# Stepwise changes to an antibody Fv against a Polyangiaceae pyrophosphokinase

The target is 2-amino-4-hydroxy-6-hydroxymethyldihydropteridine pyrophosphokinase from Polyangiaceae.

Target sequence: MRRVVIGLGSNLGDREGTIASAIERLGADPAVRVVATSPLYESEPAGGPPQGDYLNAAVLIETDLPGREILERALAVERTLGRVRPASIAWGPRTIDLDLLWIEGEVIAEPGLDVPHPRLHERSFALRPLLDVAPDARDPRDGSSFASVPAASSPIRRVRNSA

Starting Fv: VH: QVQLVQSGAEVKKPGASVKVSCKASGYTFTVYDLNWMRQAPGQGLEWMGWIDTDDGEATYADKFQGRVTFTLDTSISTAYMELSRLRSDDTAVYYCARLGTSGGAIYFDYWGQGTLVTVSS VL: DVVMTQSPLSLPVTLGQPASISCRSSQSLVNGKNDSKLHWYLQKPGQSPQLLIYLAVDRASGVPDRFSGSGSGTDFTLKISRVEAEDVGVYYCMQSQYLPATFGQGTKLEIK

Here is the predicted structure of the unmutated complex.
């Protein structure tokens, strides 16, 4: 079983509860072992329709599932938890987003599936929680440490832990 | 390999209905939504709407609301588009397409081969 | 509805020369994660559309590296560094930030 990091984001409703529910649903699959979860981080949306701030986290799992099957499980969780009706802005903000950020030692480039996530190096809200759960993670494309990426040290607001 | 295979060409008279099928293979049908587009001869692409393949709820573009119905048969991984009260300007190639999504990135990654529907008197 | 405007609508190109297609949207396509929800498709003669570029800049699997996308917000460009005979067809931009999804008018690329 190899390590996999999934990023989670929510900016609608019970953001913290929705992230927790998403992690619980991922871990309910017997092919998936949840190893660690990150603290929550808060960030302002970069654009789009008026919307609230994001809470972001990461989960470290271990699995032998192929990358496509990992993605499909994440998409199923999004659909179950994140359905928004009416659909007038459905292609905008969602209740929950799950992004497949990194699979240790793997590069995947398929329609609808790119690993590592193509925007990972630009996103403090993904890198910081990824490094919380996998501080030794390296980019399988060139062997470099994600800890050395400039966005990893950019300012981001960590949310105070609950009890 | 992902495939979307559509039913064959149809010729209809004004006022009739047409039902186009789209059979999916090579992936888990209920994980990816399906969209329908059309393209009139020599013209550009027009989005008609989408159906959630998990719960069967459909969203239709306003232009087609009341004339189009999307349905599913998940036991055979097939979606259907039915367009009623056909007019000559409904002559087009109709496409189904799979909604590729990762973290809200919405684009059509696989398309059916298209179904020509001709409406003539 | 978001209006997508392509330029040029007709693009005759000499084999081996570069080509550039512009797409402008009536609204910003940037989402909350700083992705521009603008995608490029190629419809070769007699075929269904196929994805070339997604999220303005990312090449779809199997697309040659002579294709590149750029831009953010409202102004986007598709470039072909060296046009080949197999590149003939109609190029469409599409936005997916707002419902309904809308396409540009298409740019017909031909070898002159």
């Amino acid at each position: 079983m190899r390590r996999v990091v999934i990023g989670l984001g929510s900016n609608l409703g019970d953001r913290e509860g929705t992230i927790a529910s998403a992690i619980e649903r991922l871990g309910a699959d017997p092919a998936v072992r949840v190893v660690a979860t990150s603290p929550l981080y808060e960030s302002e949306p970069a654009g789009g329709p008026p919307q609230g701030d994001y809470l972001n986290a990461a989960v470290l799992i271990e699995t032998d599932l192929p990358g496509r099957e990992i993605l499909e499980r994440a998409l199923a969780v999004e659909r179950t938890l994140g359905r928004v009706r009416p659909a007038s802005i459905a292609w905008g903000p969602r209740t929950i987003d799950l992004d497949l950020l990194w699979i240790e030692g793997e590069v995947i480039a398929e329609p609808g599936l790119d690993v590592p996530h193509p925007r990972l190096h630009e996103r403090s809200f993904a890198l910081r929680p990824l490094l919380d759960v996998a501080p030794d993670a390296r980019d399988p494309r060139d062997g470099s440490s994600f800890a050395s990426v400039p966005a990893a040290s950019s300012p981001i607001r960590r949310v105070r832990n609950s009890a | 390999q992902v495939q979307l295979v559509q039913s064959g060409a149809e010729v209809k008279k004004p006022g009739a209905s047409v039902k186009v099928s789209c059979k999916a293979s090579g992936y888990t049908f209920t994980v990816y939504d399906l969209n329908w587009m059309r393209q009139a001869p020599g013209q550009g692409l027009e989005w008609m709407g989408w159906i959630d393949t998990d719960d069967g709820e459909a969203t239709y573009a306003d232009k087609f609301q009341g004339r189009v119905t999307f349905t599913l048969d998940t036991s055979i991984s097939t979606a259907y588009m039915e367009l009623s009260r056909l007019r000559s300007d409904d002559t087009a190639v109709y496409y189904c397409a799979r909604l590729g999504t990762s973290g809200g990135a919405i684009y059509f990654d696989y398309w059916g081969q298209g179904t020509l529907v001709t409406v003539s008197s | 509805d978001v209006v997508m405007t392509q330029s040029p609508l007709s693009l005759p190109v000499t084999l081996g020369q570069p080509a550039s297609i512009s797409c402008r949207s009536s609204q910003s396509l940037v989402n909350g994660k700083n992705d521009s929800k603008l995608h490029w498709y190629l419809q070769k003669p007699g075929q269904s559309p196929q994805l070339l570029i997604y999220l303005a800049v990312d090449r779809a699997s199997g697309v040659p590296d002579r294709f590149s996308g750029s831009g953010s917000g409202t102004d986007f460009t598709l470039k072909i560094s060296r046009v080949e005979a197999e590149d003939v067809g109609v190029y469409y931009c599409m936005q997916s930030q707002y419902l309904p999804a809308t396409f540009g008018q298409g740019t017909k690329l031909e070898i002159k």

Binder residues are marked HC (heavy chain) or LC (light chain), and unmarked residues belong to the target. Numbering is sequential along each chain and follows no antibody scheme. Every structure and outcome here is a model's prediction, untested by experiment.

The site combines helices, strands and loops. CDR-H1 lies against helical E72, L75 and R79, while CDR-H2 aspartates face R79 and R83. Both chains surround the loop residue W91. CDR-L1 follows the backbone of A46 to G48 and reaches D97 and D99, and CDR-L2 meets P111 and R119.

Each step alters the incumbent, the best design so far, and is judged against it.

## Step 1: HC D109->T and LC Q97->I

HC D109->T with LC Q97->I: a far worse binder, by prediction. In CDR-H3, the aspartate grazes P111 and G112, and threonine grazes only P111. In CDR-L3, isoleucine settles against P49, which glutamine only brushes. Elsewhere, LC S61 loses contact with E110 and HC T53 gains a hydrogen bond to R79. These modest shifts do not explain so large a drop.

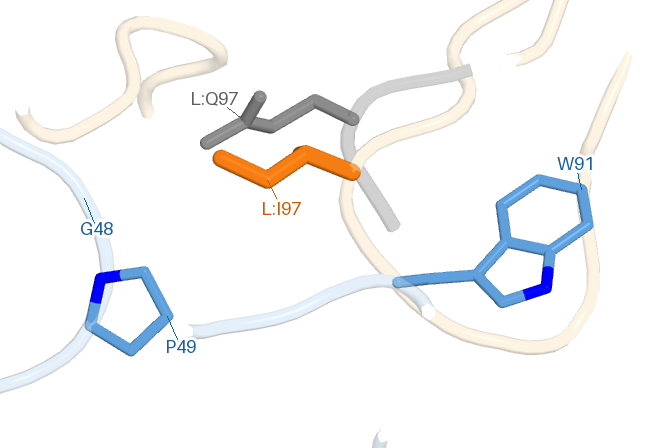
LC Q97->I near G48, P49 and W91, with the old side chain gray, the new one orange and target residues blue. The close-ups each come from a single predicted structure, whose polar contacts are dashed; the text follows the consensus of the predictions, so the two can differ.

## Step 2: HC D109->P and LC A60->S

HC D109->P and LC A60->S versus the incumbent: predicted advantage to the variant. Proline rests against P111, neighboring HC Y110 gains a hydrogen bond to the P111 backbone, and the CDR-L2 serine just reaches P111 too. A nonpolar ring plausibly suits this spot better than a carboxylate, though neither change is tested alone. Both carry forward.

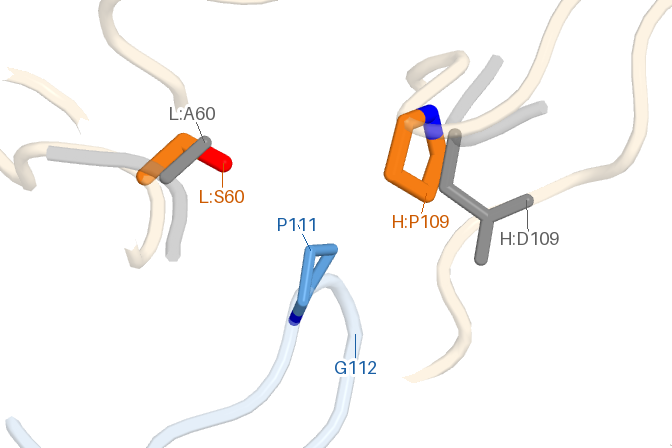
HC D109->P and LC A60->S near P111 and G112.

## Step 3: HC T101->A and LC G32->E

According to the prediction, HC T101->A with LC G32->E leaves the binder about as good at holding the target. The CDR-H3 alanine contacts L71 and makes a backbone hydrogen bond with G112. In CDR-L1, glycine bonds to the backbones of A46 and G47. Glutamate keeps only the A46 bond, adds contacts with P45 and target Y54, and sits near negatively charged D97. Gains and costs may cancel, and the incumbent stays.

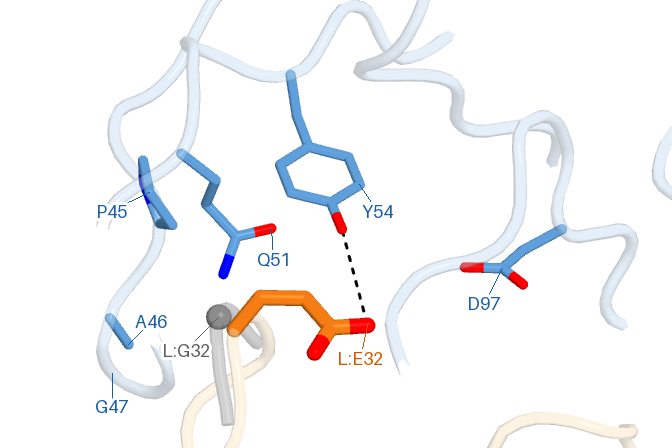
LC G32->E among target P45, A46, G47, Y54 and D97.

## Step 4: HC W50->Y and LC G32->F

From what the model says, HC W50->Y with LC G32->F likely has little effect on binding. The CDR-H2 aromatic exchanges contact with A87 for W91. Phenylalanine keeps glycine's backbone bonds and leans on target P45, Y54 and R94. The added contact brings no net benefit, so neither change is kept.

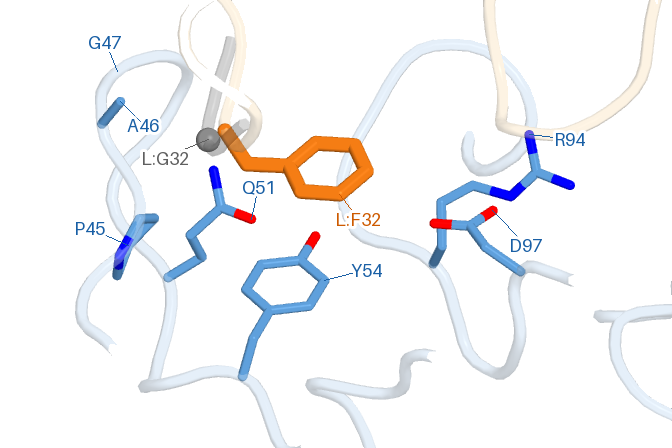
LC G32->F beside target P45, Y54 and R94.

## Step 5: HC V31->Q and LC Q97->Y

HC V31->Q with LC Q97->Y is a large predicted loss for binding. The CDR-H1 valine fits against E72 and L75, while the CDR-L3 glutamine makes only glancing contact. Either larger replacement might fit poorly, but the model cannot place this variant reliably, so there are no new contacts to interpret.

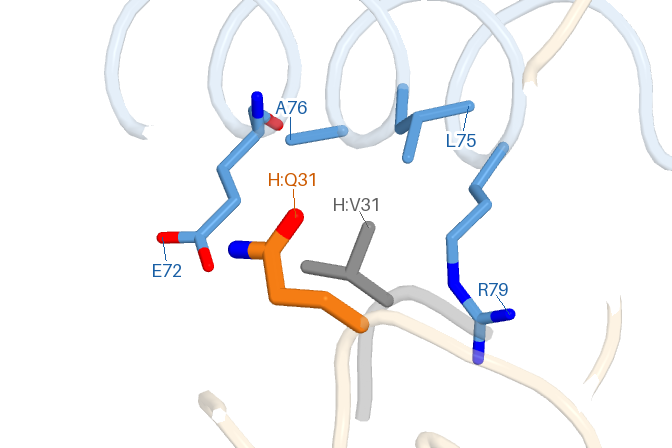
HC V31->Q with E72, L75, A76 and R79.

## Step 6: HC G104->R and LC G32->D

HC G104->R with LC G32->D: a worse binder in the model. The CDR-H3 glycine skims R94 and D97, whereas arginine finds no lasting partner. Aspartate retains the CDR-L1 backbone bonds and hydrogen-bonds to target Y54, but lies near D97. Repulsion may contribute, although glutamate has the same neighbor in the step 3 tie.

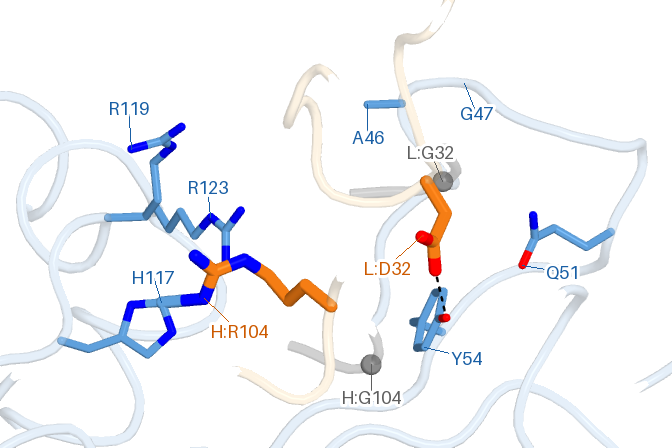
LC G32->D and HC G104->R with target A46, G47, Y54, R119 and R123.

## Step 7: HC G26->A and LC G32->L

HC G26->A and LC G32->L versus the incumbent: computed advantage to the incumbent. Alanine gives up a faint CDR-H1 contact with R68. Leucine meets target P45, Q51 and Y54 but drops the G47 backbone bond, and HC E57 loses its salt bridge to R85. The G47 bond is an incomplete explanation, since step 3 loses it and ties.

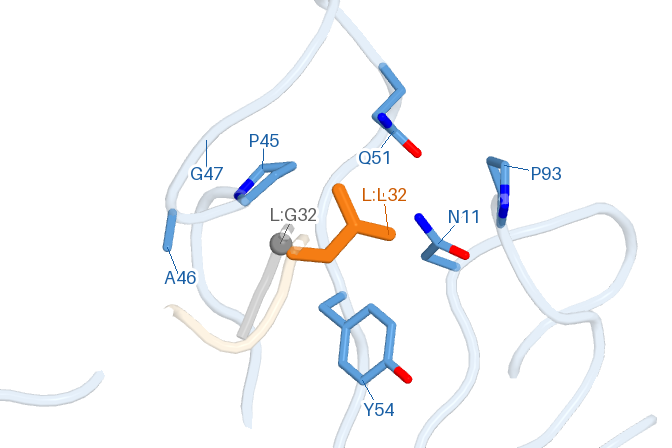
LC G32->L near target P45, G47, Q51 and Y54.

## Step 8: LC N31->D and LC G32->F

According to the prediction, LC N31->D with LC G32->F makes the binder no better or worse at holding the target. Aspartate preserves asparagine's backbone bond to G47, and phenylalanine repeats its step 4 contacts. This stretch grips through its main chain, which may explain the tolerance. The incumbent stays.

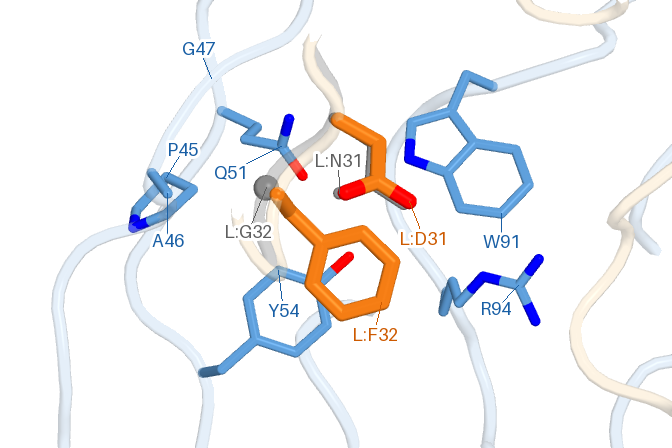
LC N31->D and LC G32->F near target A46, G47, Y54 and R94.

## Step 9: HC D33->W and HC P109->L

From what the model says, HC D33->W with HC P109->L likely diminishes binding sharply. Leucine still contacts P111, but tryptophan replaces the CDR-H1 salt bridge to R79 with a marginal touch. CDR-H2 also loses contacts with R85 and A87. A bulky neutral ring is probably a poor match for this arginine cluster, though leucine may share the blame.

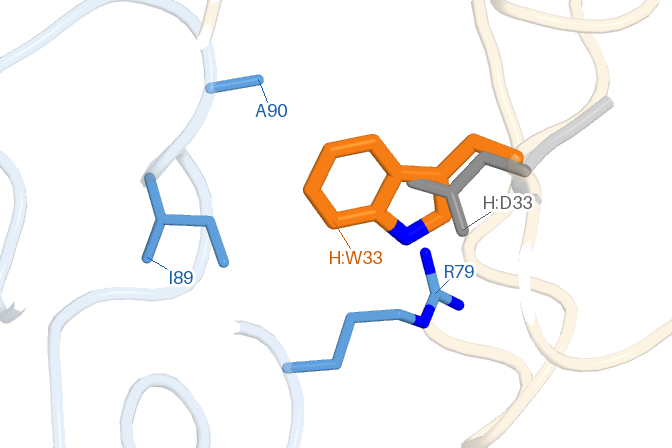
HC D33->W near R79, I89 and A90.

## Step 10: HC G26->H and LC S61->D

HC G26->H with LC S61->D is a large loss for modelled binding. Histidine loses glycine's light touch on R68. In CDR-L2, aspartate lies against A109, E110 and P111 but lacks serine's hydrogen bond to the A109 backbone. A carboxylate cannot donate a hydrogen bond as a hydroxyl can, which may account for part of the drop.

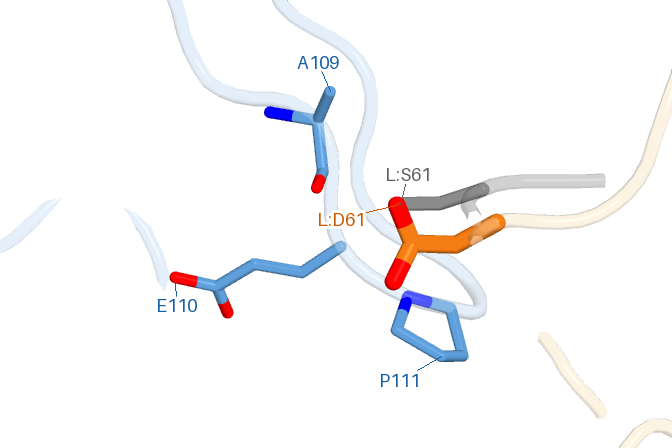
LC S61->D beside A109, E110 and P111.

## Step 11: HC I106->L and LC L99->P

HC I106->L with LC L99->P: essentially no change in predicted binding. The CDR-H3 leucine maintains contact with W91, while the CDR-L3 proline gives up S88 and W91. Those light-chain contacts appear dispensable in this pairing. Neither change is kept.

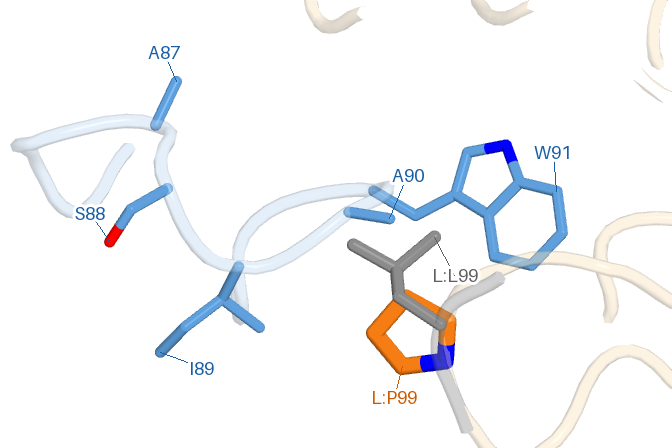
LC L99->P beside the loop from A87 to W91.

## Step 12: HC G104->Y and LC G32->L

HC G104->Y and LC G32->L versus the incumbent: predicted advantage to the incumbent. Tyrosine merely brushes R94. Leucine touches Q51 and again lacks the G47 bond, and HC E57 no longer rests against R85. Each variant that replaces HC G104 or introduces this leucine fares worse, so either could be responsible.

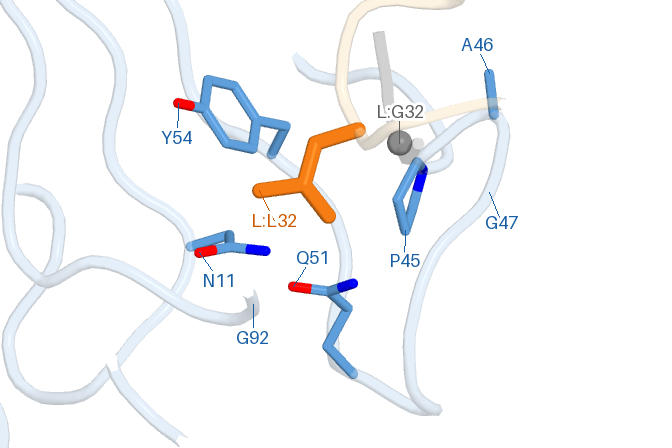
LC G32->L near A46, G47 and Q51.

## Step 13: HC G100->N and LC V57->R

According to the prediction, HC G100->N with LC V57->R makes the binder better at holding the target. The CDR-H3 asparagine, like glycine, only grazes G112. In CDR-L2, valine hardly reaches R119, whereas arginine lies along it and forms a salt bridge with helical E122. That pairing may outweigh the repulsion between arginines, but its contribution is not isolated. Both changes carry forward.

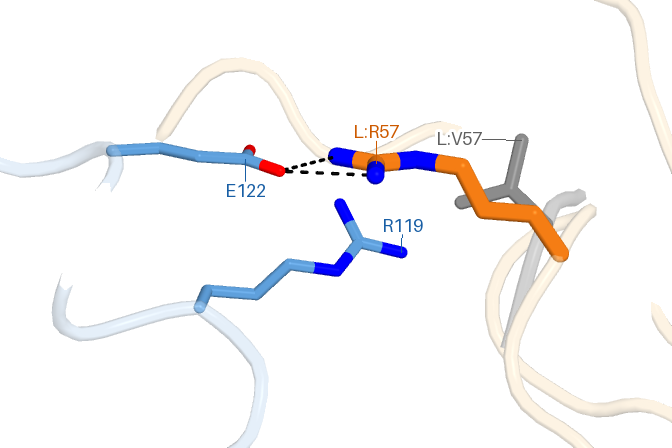
LC V57->R with R119 and E122.

## Step 14: HC G103->H and LC S61->R

From what the model says, HC G103->H with LC S61->R likely weakens binding greatly. Histidine loses the hydrogen bond from the CDR-H3 backbone to D99. Arginine stays against E110 and P111 but forfeits the A109 bond, and HC Y110 loses its bond to P111. Both positions may need small residues to keep these bonds aligned.

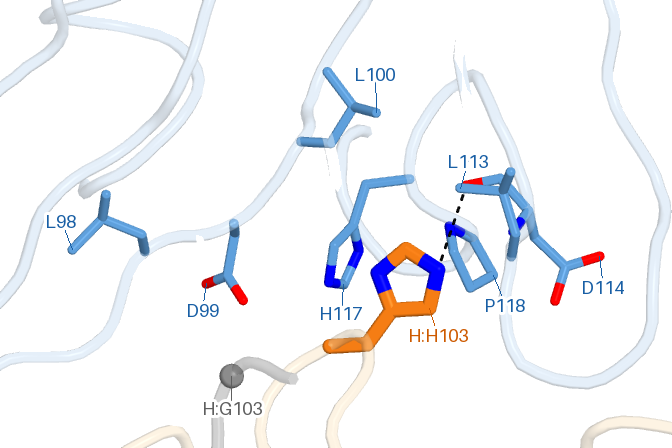
HC G103->H near D99, D114 and H117.

## Step 15: HC Y27->F and LC R57->M

HC Y27->F with LC R57->M is binding-neutral in the model. Either CDR-H1 aromatic only skims E72. Methionine loses the E122 salt bridge but also removes the positive charge beside R119. These effects may offset, so the tie cautions against crediting step 13 to the bridge alone. The incumbent stays.

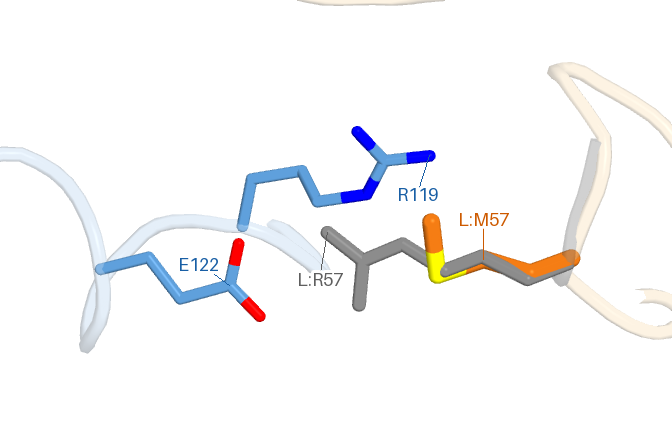
LC R57->M with R119 and E122.

## Step 16: HC N100->Q and LC L55->E

HC N100->Q with LC L55->E: about the same computed binding. The longer glutamine reaches the G112 backbone with a hydrogen bond. In CDR-L2, glutamate keeps the backbone bond to R119 but loses leucine's packing there, and LC N31 loses its G47 bond. The trade appears even, and neither change is kept.

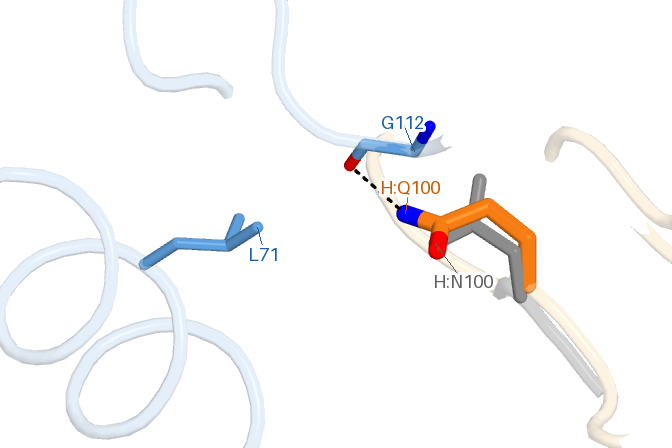
HC N100->Q near L71 and G112.

## Step 17: HC I106->D and LC K33->Y

HC I106->D and LC K33->Y versus the incumbent: predicted advantage to the variant. The CDR-H3 aspartate stays against W91 and adds a salt bridge to R94. In CDR-L1, lysine pairs with D97 and D99 but sits close to positive R123. Tyrosine gives up those bridges, hydrogen-bonds to D97 and nestles against target Y54 and F125. A neutral, polar aromatic may better suit this pocket of rings and mixed charges, though either change could drive the gain. Both carry forward.

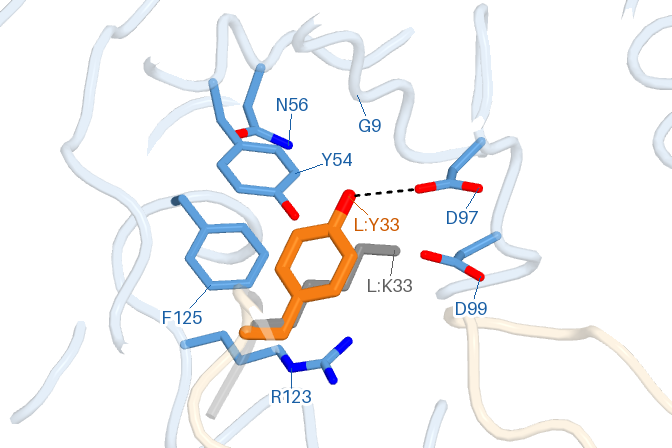
LC K33->Y among target Y54, D97, D99, R123 and F125.

## The resulting design

The best design is the step 17 variant, predicted to bind far better than the start. It carries HC G100->N, HC I106->D, HC D109->P, LC K33->Y, LC V57->R and LC A60->S.

Final Fv: VH: QVQLVQSGAEVKKPGASVKVSCKASGYTFTVYDLNWMRQAPGQGLEWMGWIDTDDGEATYADKFQGRVTFTLDTSISTAYMELSRLRSDDTAVYYCARLNTSGGADYFPYWGQGTLVTVSS VL: DVVMTQSPLSLPVTLGQPASISCRSSQSLVNGYNDSKLHWYLQKPGQSPQLLIYLARDRSSGVPDRFSGSGSGTDFTLKISRVEAEDVGVYYCMQSQYLPATFGQGTKLEIK

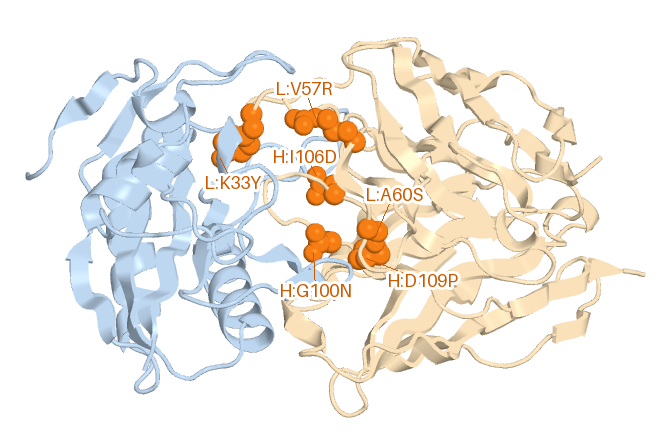
The final complex, with the target pale blue, the binder pale orange and side chains that differ from the start as orange spheres.

## What this target wants from a binder

The predictions favor acids facing the target's arginines: HC D33, HC D52 and HC E57 at the R79, R83 and R85 cluster, HC D106 at R94, and LC D35 and LC D58 around R119. They favor compact nonpolar residues at HC V31, against L75, and HC P109, against P111, with both chains enclosing W91. A polar aromatic suits LC position 33, while LC position 57 accepts arginine or methionine.

Backbone hydrogen bonds also carry the modelled interface, along CDR-L1 and at the small residues HC G103 and LC S61. Because changes come in pairs, individual blame remains an inference. Still, the predictions disfavor variants that replace HC G26, HC G103 or HC G104, put a charge at LC S61, or exchange HC D33 for a bulky ring. No variant that enlarges LC G32 improves predicted binding, despite the extra contacts.